The site on this target, a putative amphiphysin from Ornithodorinae (possibly a single domain of it), posed a mixed chemical problem. Its helices presented nonpolar side chains among charged and polar ones, so a binder had to cover greasy surface without burying polar groups unpartnered. Every structure and binding change below was predicted computationally, and none was confirmed by measurement.

Target sequence: MSWNPLRRSAARTPPITTGPPDEKHVEVYISKFVRLEADTKKLHKQARKYEDLMLALYRCEKKLAGDLANGELCRDRQELRRLLEDWLGFASEMDNAVEDHVLAVRRCLVDPLKRSQGLFTEVQSSLRRREQTVQERLRLESRLARLEARGEPSTGNTLARRGEYRRSLEAARAAEVTQGALLEHDLPQLHQGCLAAFRPSLEALLHAQVLHWGAAAAAAAEAFPDIPATKARATSRLAALRALSIVEKDT

Starting minibinder, 64 residues: WPYDPNATPFFRAVRRYVMTDMLTLELTMRGVKPTDEVFAIVPEIVRRNPAADLDELVEIYRAR

The two are predicted to dock like this:
């Protein structure tokens, strides 16, 4: 059964070969690379979107608090206006702080994802070179098989031409083996290198998240010291009412 | 990530990629401000010092 090593998908379906099991291992790693490249492009896009959304968050809160403070509902309502002014102060503090958060995300996630494009481009060039060698091998095999099937007498020109095709075919086969061996060594190294780089990037991203949301919680607690106490008081009163009532205990 | 002077050119490129990210992480965790000016030099430090480990790269950054 013949295989078609020329097939490549828009997502780079691995070529199918009839060669030894080591060629099957190369195709597995090519498939992993195609998915890695696609996943990296998608992740980079989502990371850029995250940056934009974080920058927008506190600007949106500032706009909301400002509009409410200037609105009819807060006219002559000093206590509500003070709450909105406290919120505006919180949002302004966080709007200033979020720039450092976004820069940290850029350094630990966005920039590494962009840098990997250079490595992916080198792999794409190697895959293109191998594909060209495979095409040349197939062309020479077809030509030589046709010439030999015709059974032409060995004249000087015919013999020299067949000899040239045989030498070119041997060179293409040798190049294909060399190119496959390089990919078989390089693609696992790329995959493991990307995994090794991804864990530090993830840890730095999570560290940046802890710092940012910890700062936001601290800023909120400072800006709204009475809001948590009000909730705790209401929760305590609800628990006291439930302790006196036996209605709906099992629902 | 170990240095190997006999590694292929591609493996050395992968190591530079990994070490650049590890130096970036380490400086970030140490509180280095993430400005463009500060982090523009990180890839160059890694490229100029292909045999250095992470601790050595941090010290090279500090000596600037």
């Amino acid at each position: 059964m013949s295989w078609n090593p020329l097939r490549r998908s828009a997502a780079r379906t691995p070529p199918i070969t009839t060669g030894p099991p080591d060629e099957k291992h190369v195709e597995v790693y090519i498939s992993k690379f195609v998915r890695l490249e696609a996943d990296t492009k998608k992740l980079h896009k989502q990371a850029r979107k995250y940056e934009d959304l974080m920058l927008a968050l506190y600007r949106c809160e500032k706009k909301l608090a400002g509009d409410l403070a200037n609105g009819e509902l807060c006219r002559d309502r000093q206590e509500l206006r003070r709450l909105l002014e406290d919120w505006l102060g919180f949002a302004s503090e966080m709007d200033n702080a979020v720039e450092d958060h976004v820069l940290a995300v850029r350094r630990c996630l966005v920039d590494p994802l962009k840098r990997s494009q250079g490595l992916f481009t080198e792999v794409q060039s190697s895959l293109r070179r191998r594909e060209q060698t495979v095409q040349e091998r197939l062309r020479l095999e077809s030509r030589l098989a046709r010439l030999e099937a015709r059974g032409e007498p060995s004249t000087g020109n015919t013999l020299a031409r067949r000899g040239e095709y045989r030498r070119s075919l041997e060179a293409a086969r040798a190049a294909e083996v060399t190119q496959g061996a390089l990919l078989e060594h390089d693609l696992p190294q790329l995959h493991q290198g990307c995994l090794a780089a991804f864990r530090p990037s993830l840890e730095a991203l999570l560290h940046a998240q802890v710092l940012h949301w910890g700062a936001a919680a601290a800023a909120a607690a400072e800006a709204f010291p009475d809001i948590p106490a009000t909730k705790a008081r209401a929760t305590s009163r609800l628990a006291a009412l439930r302790a006196l009532s036996i209605v709906e205990k099992d629902t | 990530w170990p240095y190997d002077p006999n590694a292929t050119p591609f493996f050395r490129a992968v190591r530079r990629y990994v070490m650049t990210d590890m130096l970036t992480l380490e400086l970030t965790m140490r509180g280095v401000k993430p400005t463009d000016e500060v982090f523009a030099i990180v890839p160059e430090i890694v490229r100029r010092n292909p045999a250095a480990d992470l601790d050595e790269l941090v010290e090279i950054y500090r000596a600037r």

Each mutant was built on the current lead, meaning the best design up to that point, and compared with it. All swaps were in the binder.

## Mutant 1: Trp1Phe

Trp1, in the binder's N-terminal loop, rested against target Gln192, Gly193 and Ala196. The binder with Trp1Phe was predicted to bind about as avidly as the starting design, which remained the lead. Phe1 kept target Gln192 and Gly193 but not Ala196, suggesting that the indole's extra reach mattered little.

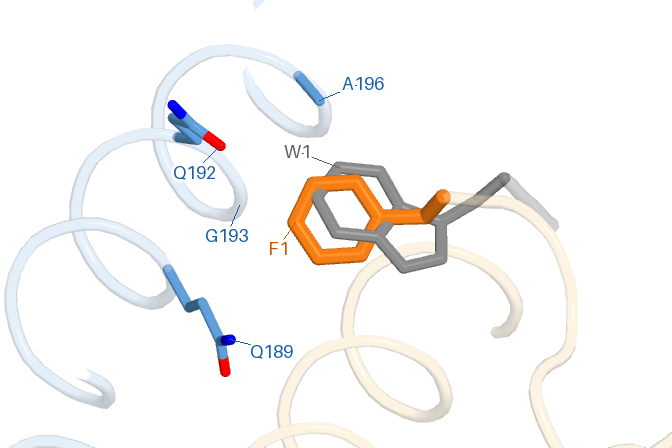
Trp1Phe beside target Gln192, Gly193 and Ala196, with the old side chain gray, the new one orange and target residues blue. Each close-up shows one of several predicted models, with close polar atoms joined by dashes; only those that persist from model to model count as bonds in the text.

## Mutant 2: Leu25Met + Thr35Ile + Asp36Asn

Leu25 in helix 1 touched target Pro200. Loop residue Thr35 grazed target Arg107, with which Asp36 in helix 2 formed a salt bridge. The predicted effect of these swaps was to weaken binding, and they were dropped. No reliable pose emerged, so losing the charge opposite that arginine was only a plausible cause.

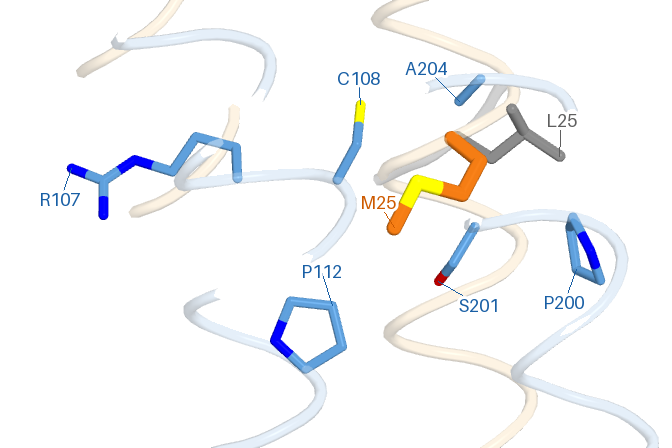
Leu25Met near target Pro200, Ser201 and Ala204.

## Mutant 3: Thr28Ile

Thr28 in helix 1 had no consistent contact with the target. With Thr28Ile, the binder was predicted to grip better, and it became the current lead. Ile28 lay against target Arg107 and Cys108, while binder Asp21 gained a hydrogen bond to target Ser201. Isoleucine kept threonine's branching but replaced the hydroxyl with an ethyl group, probably covering surface that threonine could not reach.

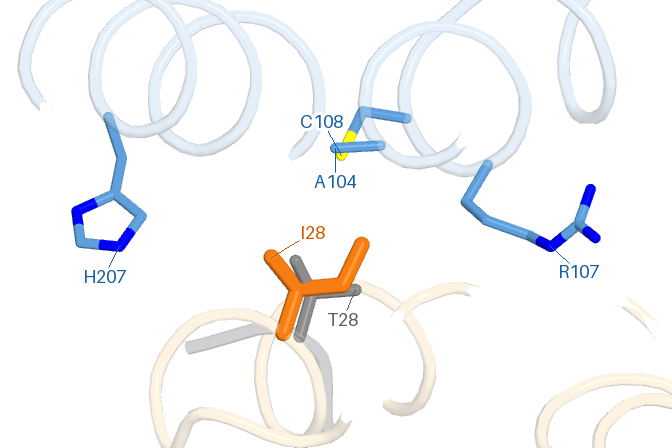
Thr28Ile among target Ala104, Arg107, Cys108 and His207.

## Mutant 4: Phe11Ile

Phe11 in helix 1 leaned on target Gln189. The computed effect of Phe11Ile was neutral, so the lead stood. Ile11 touched target Asp186 as well as Gln189, and this polar patch apparently had no need of an aromatic ring.

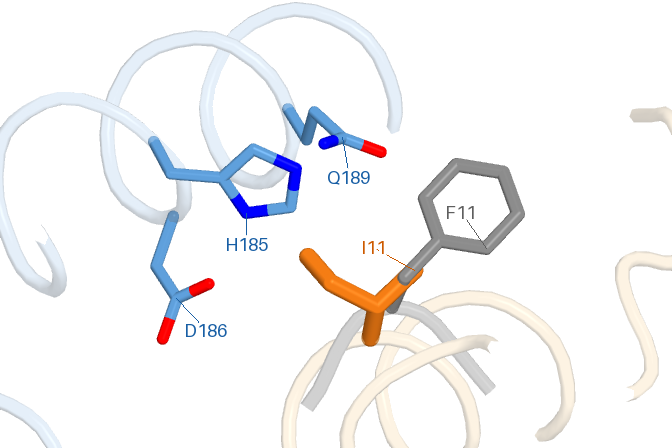
Phe11Ile beside target His185, Asp186 and Gln189.

## Mutant 5: Pro34Val + Asp36Val

Loop residue Pro34 sat against target Leu103 and Ala104 and hydrogen-bonded through its backbone to target Arg107, the salt-bridge partner of binder Asp36. The double mutant was predicted to bind far less avidly than the current lead and was discarded. It could not be placed reliably. Removing Asp36 had again accompanied a loss, which suggested that its charge mattered, though neither mutant isolated it.

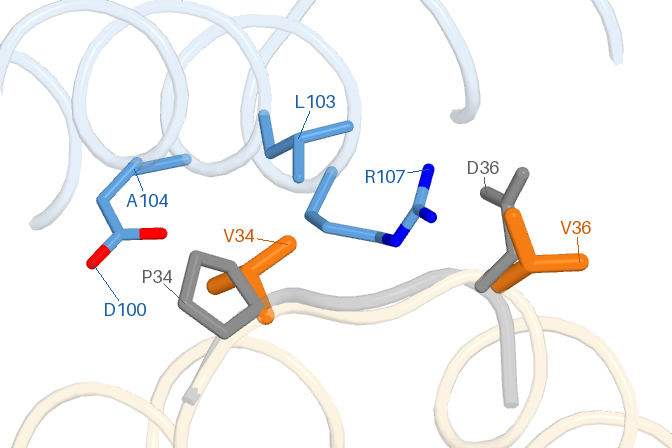
Pro34Val + Asp36Val laid onto the earlier design's pose, near target Leu103, Ala104 and Arg107.

## Mutant 6: Pro34Ile

Here only the proline facing target Leu103 and Ala104 was swapped. What Pro34Ile did to modelled binding was weaken it, and proline stayed. Ile34 touched target Arg107 and kept the backbone hydrogen bond, but left both nonpolar partners. Binder Phe39 gained target Asp111, while binder Asp21 lost target Ala197 and Ser201. Such distant changes hinted that isoleucine altered how the binder was seated.

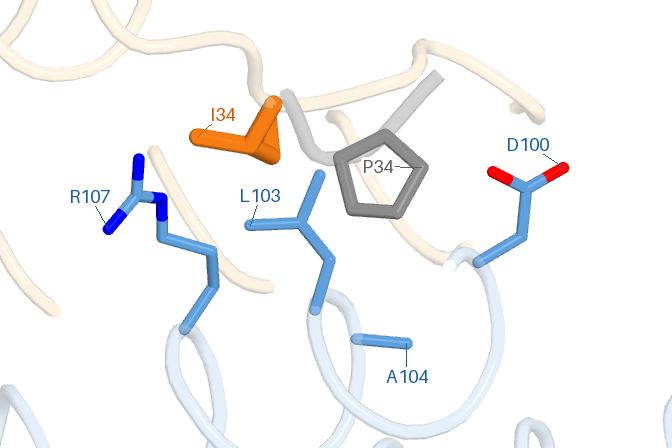
Pro34Ile beside target Asp100, Leu103, Ala104 and Arg107.

## Mutant 7: Phe10Leu + Tyr17Asn + Thr24Phe

All three positions lay in helix 1. Phe10 contacted target Leu119, Glu122, Val123, Asp186 and Leu190; Tyr17 covered target Pro112, Arg115, Ser116, Leu119, Cys194 and Ala197; and Thr24 met target Arg107. The predicted effect was strongly unfavorable, and none was kept.

Leu10 retained only target Asp186, Asn17 only target Arg115, and Phe24 found no steady partner. Binder Thr20 and Asp21 also lost contacts, although Val14, Val18 and Leu25 gained some. Removing two broad aromatic surfaces probably hurt, but each swap's share was unresolved.

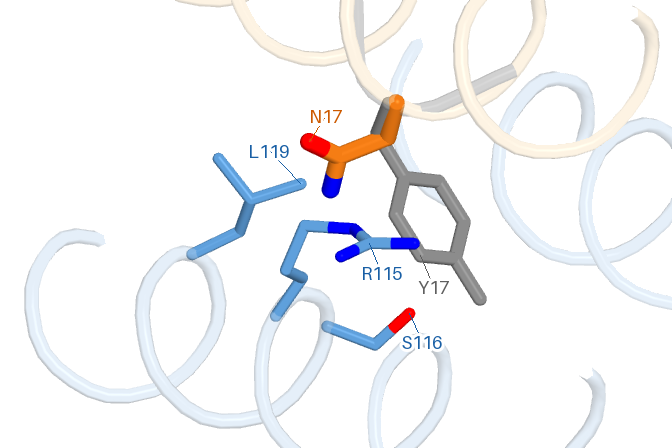
Tyr17Asn near target Arg115, Ser116 and Leu119, with the old binder laid onto the new pose.

## Mutant 8: Phe11Gln + Leu25Ser

Phe11 touched target Gln189, and Leu25 lay over target Pro200 and Ala204. With both swaps, the binder was predicted to grip far better, and it took over as the current lead.

Gln11 hydrogen-bonded to target His185 while keeping Gln189. Ser25 stayed against target Pro200 and hydrogen-bonded to the backbone at Pro200 and Ser201. Binder Tyr17 gained a hydrogen bond to the backbone of target Pro112, and binder Ile28 reached target Ala104 and Ala204, though binder Asp21 lost its salt bridge to target Arg115. The small serine may have let helix 1 settle closer while supplying a polar partner, but neither swap was tested alone.

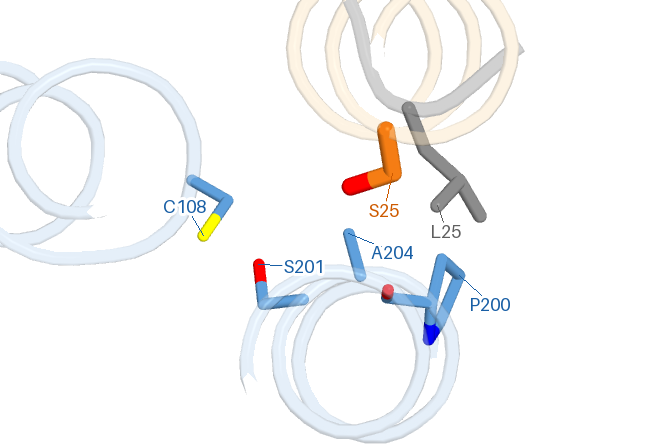
Leu25Ser beside target Cys108, Pro200, Ser201 and Ala204.

## Mutant 9: Trp1Phe

In this lead, Trp1 still lay on target Gln192, Gly193 and Ala196. The binder with Trp1Phe was expected to bind about as avidly, and tryptophan stayed. Phe1 reached the same residues, so a single ring seemed sufficient.

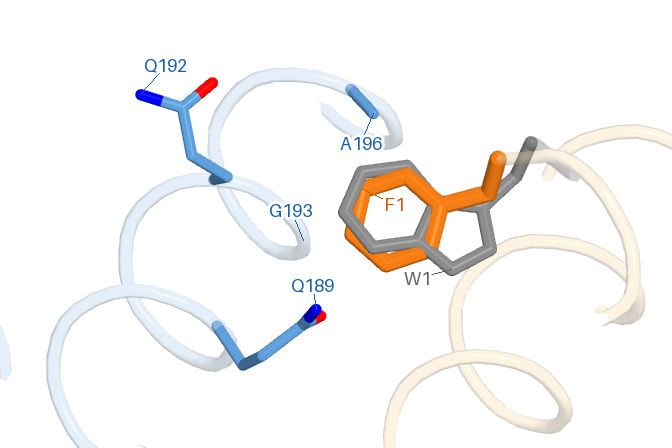
Trp1Phe near target Gln189, Gln192, Gly193 and Ala196.

## Mutant 10: Phe10Ala + Pro34Asp + Phe39Tyr

Phe10 contacted target Glu122, Val123, Asp186 and Leu190; Pro34 touched target Asp100, Leu103 and Ala104 and hydrogen-bonded to Arg107; and Phe39 in helix 2 rested on that arginine. Together the swaps sharply weakened predicted binding and were dropped. Without a dependable pose, the reasons were conjecture: alanine would have given up the ring's coverage, and Asp34 might have repelled target Asp100.

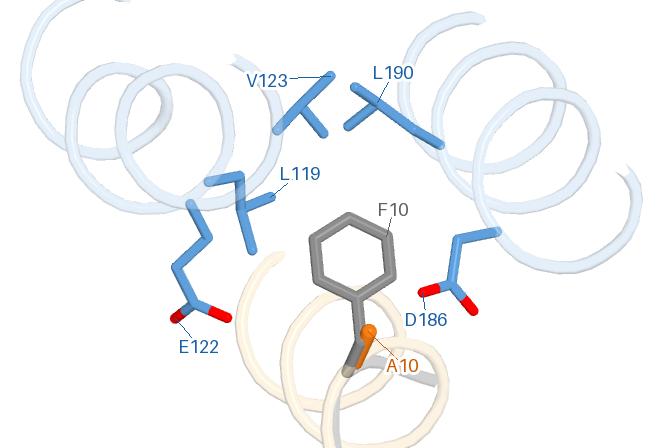
Phe10Ala laid onto the earlier design's pose, among target Glu122, Val123, Asp186 and Leu190.

## Mutant 11: Tyr17Val + Asp21Gln

Tyr17 hydrogen-bonded to the backbone of target Pro112 and touched target Arg115, Ser116, Leu119 and Cys194. One turn along helix 1, Asp21 met target Ala197 and hydrogen-bonded to Ser201. The computed effect was neutral, leaving the lead unchanged.

Val17 kept only target Arg115 and Leu119, whereas Gln21 preserved the aspartate's contacts and added target Pro112. Binder Thr8 and Gln11 gained hydrogen bonds around target His185 and Asp186. Those gains may have offset the missing ring.

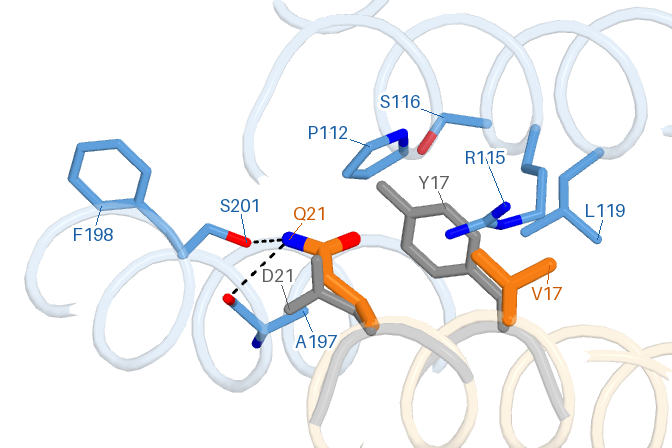
Tyr17Val + Asp21Gln near target Pro112, Arg115, Leu119, Ala197 and Ser201.

## Mutant 12: Gln11Ile

Gln11 hydrogen-bonded to target His185 and touched Gln189. With Gln11Ile, the modelled grip was about the same, and glutamine stayed. Ile11 lay against target Asp186 and Gln189 without the hydrogen bond. Since isoleucine had now matched both phenylalanine and glutamine here, Leu25Ser was the likelier source of the gain in mutant 8.

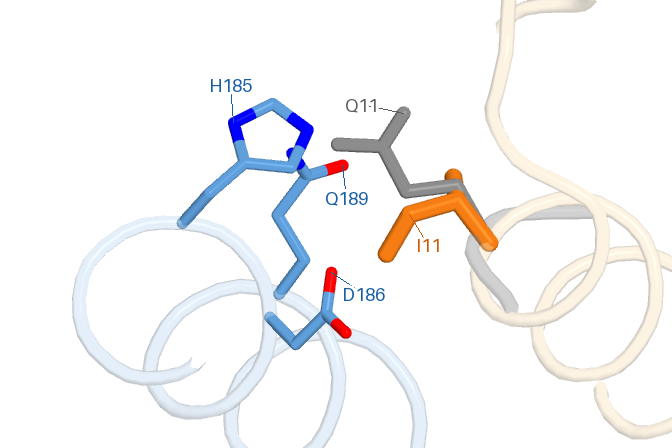
Gln11Ile beside target His185, Asp186 and Gln189.

## Mutant 13: Thr20Glu + Asp21Val + Met29Arg

Along helix 1, Thr20 touched target Arg115, Asp21 engaged target Ala197 and Ser201, and Met29 covered target Glu203, Ala204 and His207. This mutant was predicted to bind about as avidly as the current lead and was not adopted.

Glu20 formed a salt bridge with target Arg115, Val21 traded the hydrogen bond to target Ser201 for contact with Pro112, and Arg29 lost target Glu203. Binder Met22 reached target Pro200. Either the changes cancelled or each was minor; the contacts could not settle which.

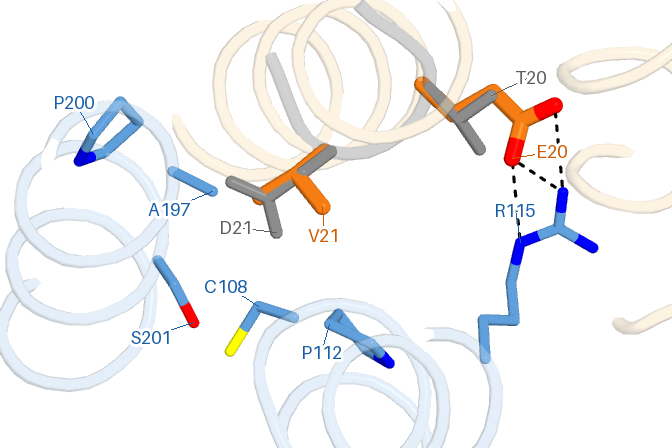
Thr20Glu + Asp21Val near target Pro112, Arg115, Ala197 and Ser201.

## Mutant 14: Tyr17Trp + Asp21Phe + Ile28Phe

Tyr17 occupied the patch around target Pro112 and Leu119, Asp21 faced target Ala197 and Ser201, and Ile28 sat among target Ala104, Arg107 and Ala204. The swaps weakened computed binding, so the lead held.

Trp17 kept most of the tyrosine's contacts, Phe21 touched target Pro112, Ala197 and Ser201, and Phe28 left target Arg107 while reaching Cys108, His207, Ala208 and Leu211. However, binder Ser25 lost its hydrogen bond to target Pro200. The added bulk may have propped helix 1 away from the target backbone despite the wider coverage.

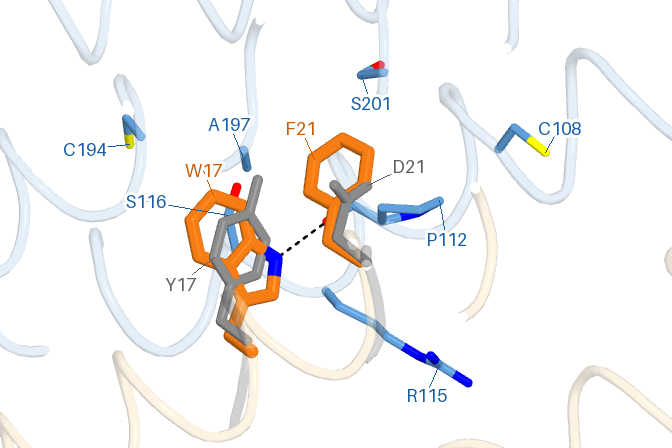
Tyr17Trp + Asp21Phe among target Pro112, Arg115, Cys194, Ala197 and Ser201.

## Mutant 15: Asp21Val + Pro34Val + Phe39Gln

Asp21 engaged target Ala197 and Ser201, Pro34 contacted target Asp100, Leu103, Ala104 and Arg107, and Phe39 leaned on that arginine. The predicted effect was favorable, and all three swaps entered the current lead.

Val21 lay on target Pro112 and Ala197. Val34 kept the backbone hydrogen bond to target Arg107, and Gln39 stayed on the arginine while hydrogen-bonding to target Asp111. Binder Met22, Ile28 and Lys33 picked up target Pro200, Cys108 and Leu103, respectively, while binder Thr20 lost target Arg115.

Removing a charge from nonpolar surroundings and giving target Asp111 a partner could both have helped, though Val21 had also appeared in a neutral mutant. Valine's acceptance at position 34 cast further suspicion on Asp36Val in mutant 5, but the contacts did not clearly explain why it fared differently from isoleucine.

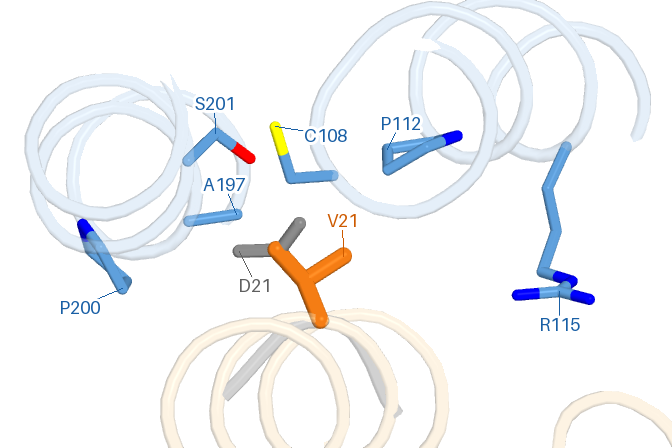
Asp21Val among target Pro112, Ala197, Pro200 and Ser201.

## Mutant 16: Trp1Phe

Trp1 again rested on target Gln192, Gly193 and Ala196. With Trp1Phe, the binder was predicted to grip about equally well, and the swap was not kept. Phe1 held the same partners, and new contacts from binder Thr8, Phe10 and Gln11 brought no evident benefit.

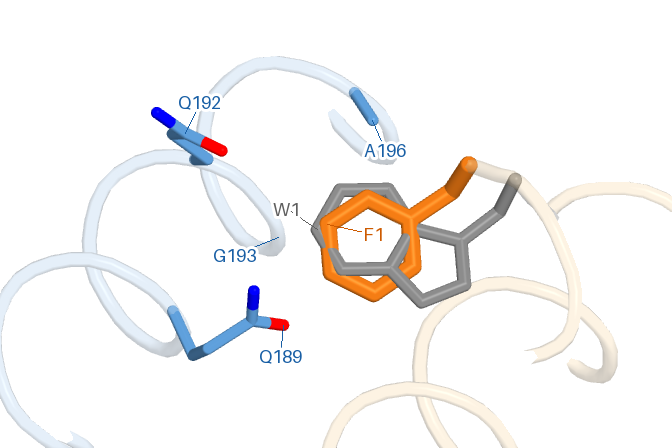
Trp1Phe beside target Gln192, Gly193 and Ala196.

## Mutant 17: Ser25Phe

Ser25 touched target Pro200 and hydrogen-bonded to its backbone. The binder with Ser25Phe was expected to bind less avidly than the current lead, so serine stayed. Phe25 spread over target Pro200, Glu203 and Ala204 but lacked the hydrogen bond. Binder Met22 lost target Pro200, and binder Ile28 lost target Ala104 and Arg107. As with leucine, a large nonpolar side chain here probably hindered close approach.

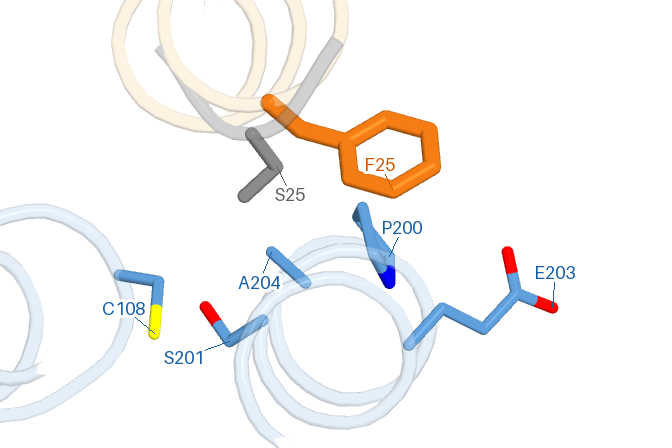
Ser25Phe near target Pro200, Ser201, Glu203 and Ala204.

## What the predictions favored

Mutant 15 was the best overall and was predicted to bind far better than the start. It carried Phe11Gln + Asp21Val + Leu25Ser + Thr28Ile + Pro34Val + Phe39Gln.

Final sequence: WPYDPNATPFQRAVRRYVMTVMLTSELIMRGVKVTDEVQAIVPEIVRRNPAADLDELVEIYRAR

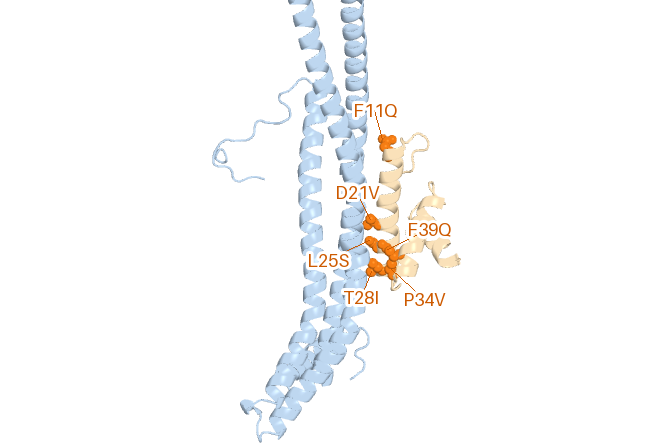
The final complex, with the target pale blue, the binder pale orange and side chains that differ from the start as orange spheres.

Helix 1 carried most of the interface. The predictions favored a small hydrogen-bond donor at binder position 25, against the backbone of target Pro200, and a branched hydrophobe at 28, beside target Arg107 and Cys108. Phe10 looked worth keeping, although it was only replaced in combinations. Tyr17 covered a broad patch but was replaceable by valine alongside Gln21. Position 21 accepted aspartate, glutamine or valine, position 1 either aromatic tried, and position 11 polar or nonpolar residues.

The loop and helix 2 gathered around target Arg107. The favored arrangement had a backbone hydrogen bond from binder position 34, an acidic side chain at 36, and a glutamine at 39 reaching target Asp111. The predictions argued against bulk at 25 and isoleucine at 34 and, less directly, against removing Asp36, shrinking Phe10 or enlarging positions 17, 21 and 28 together.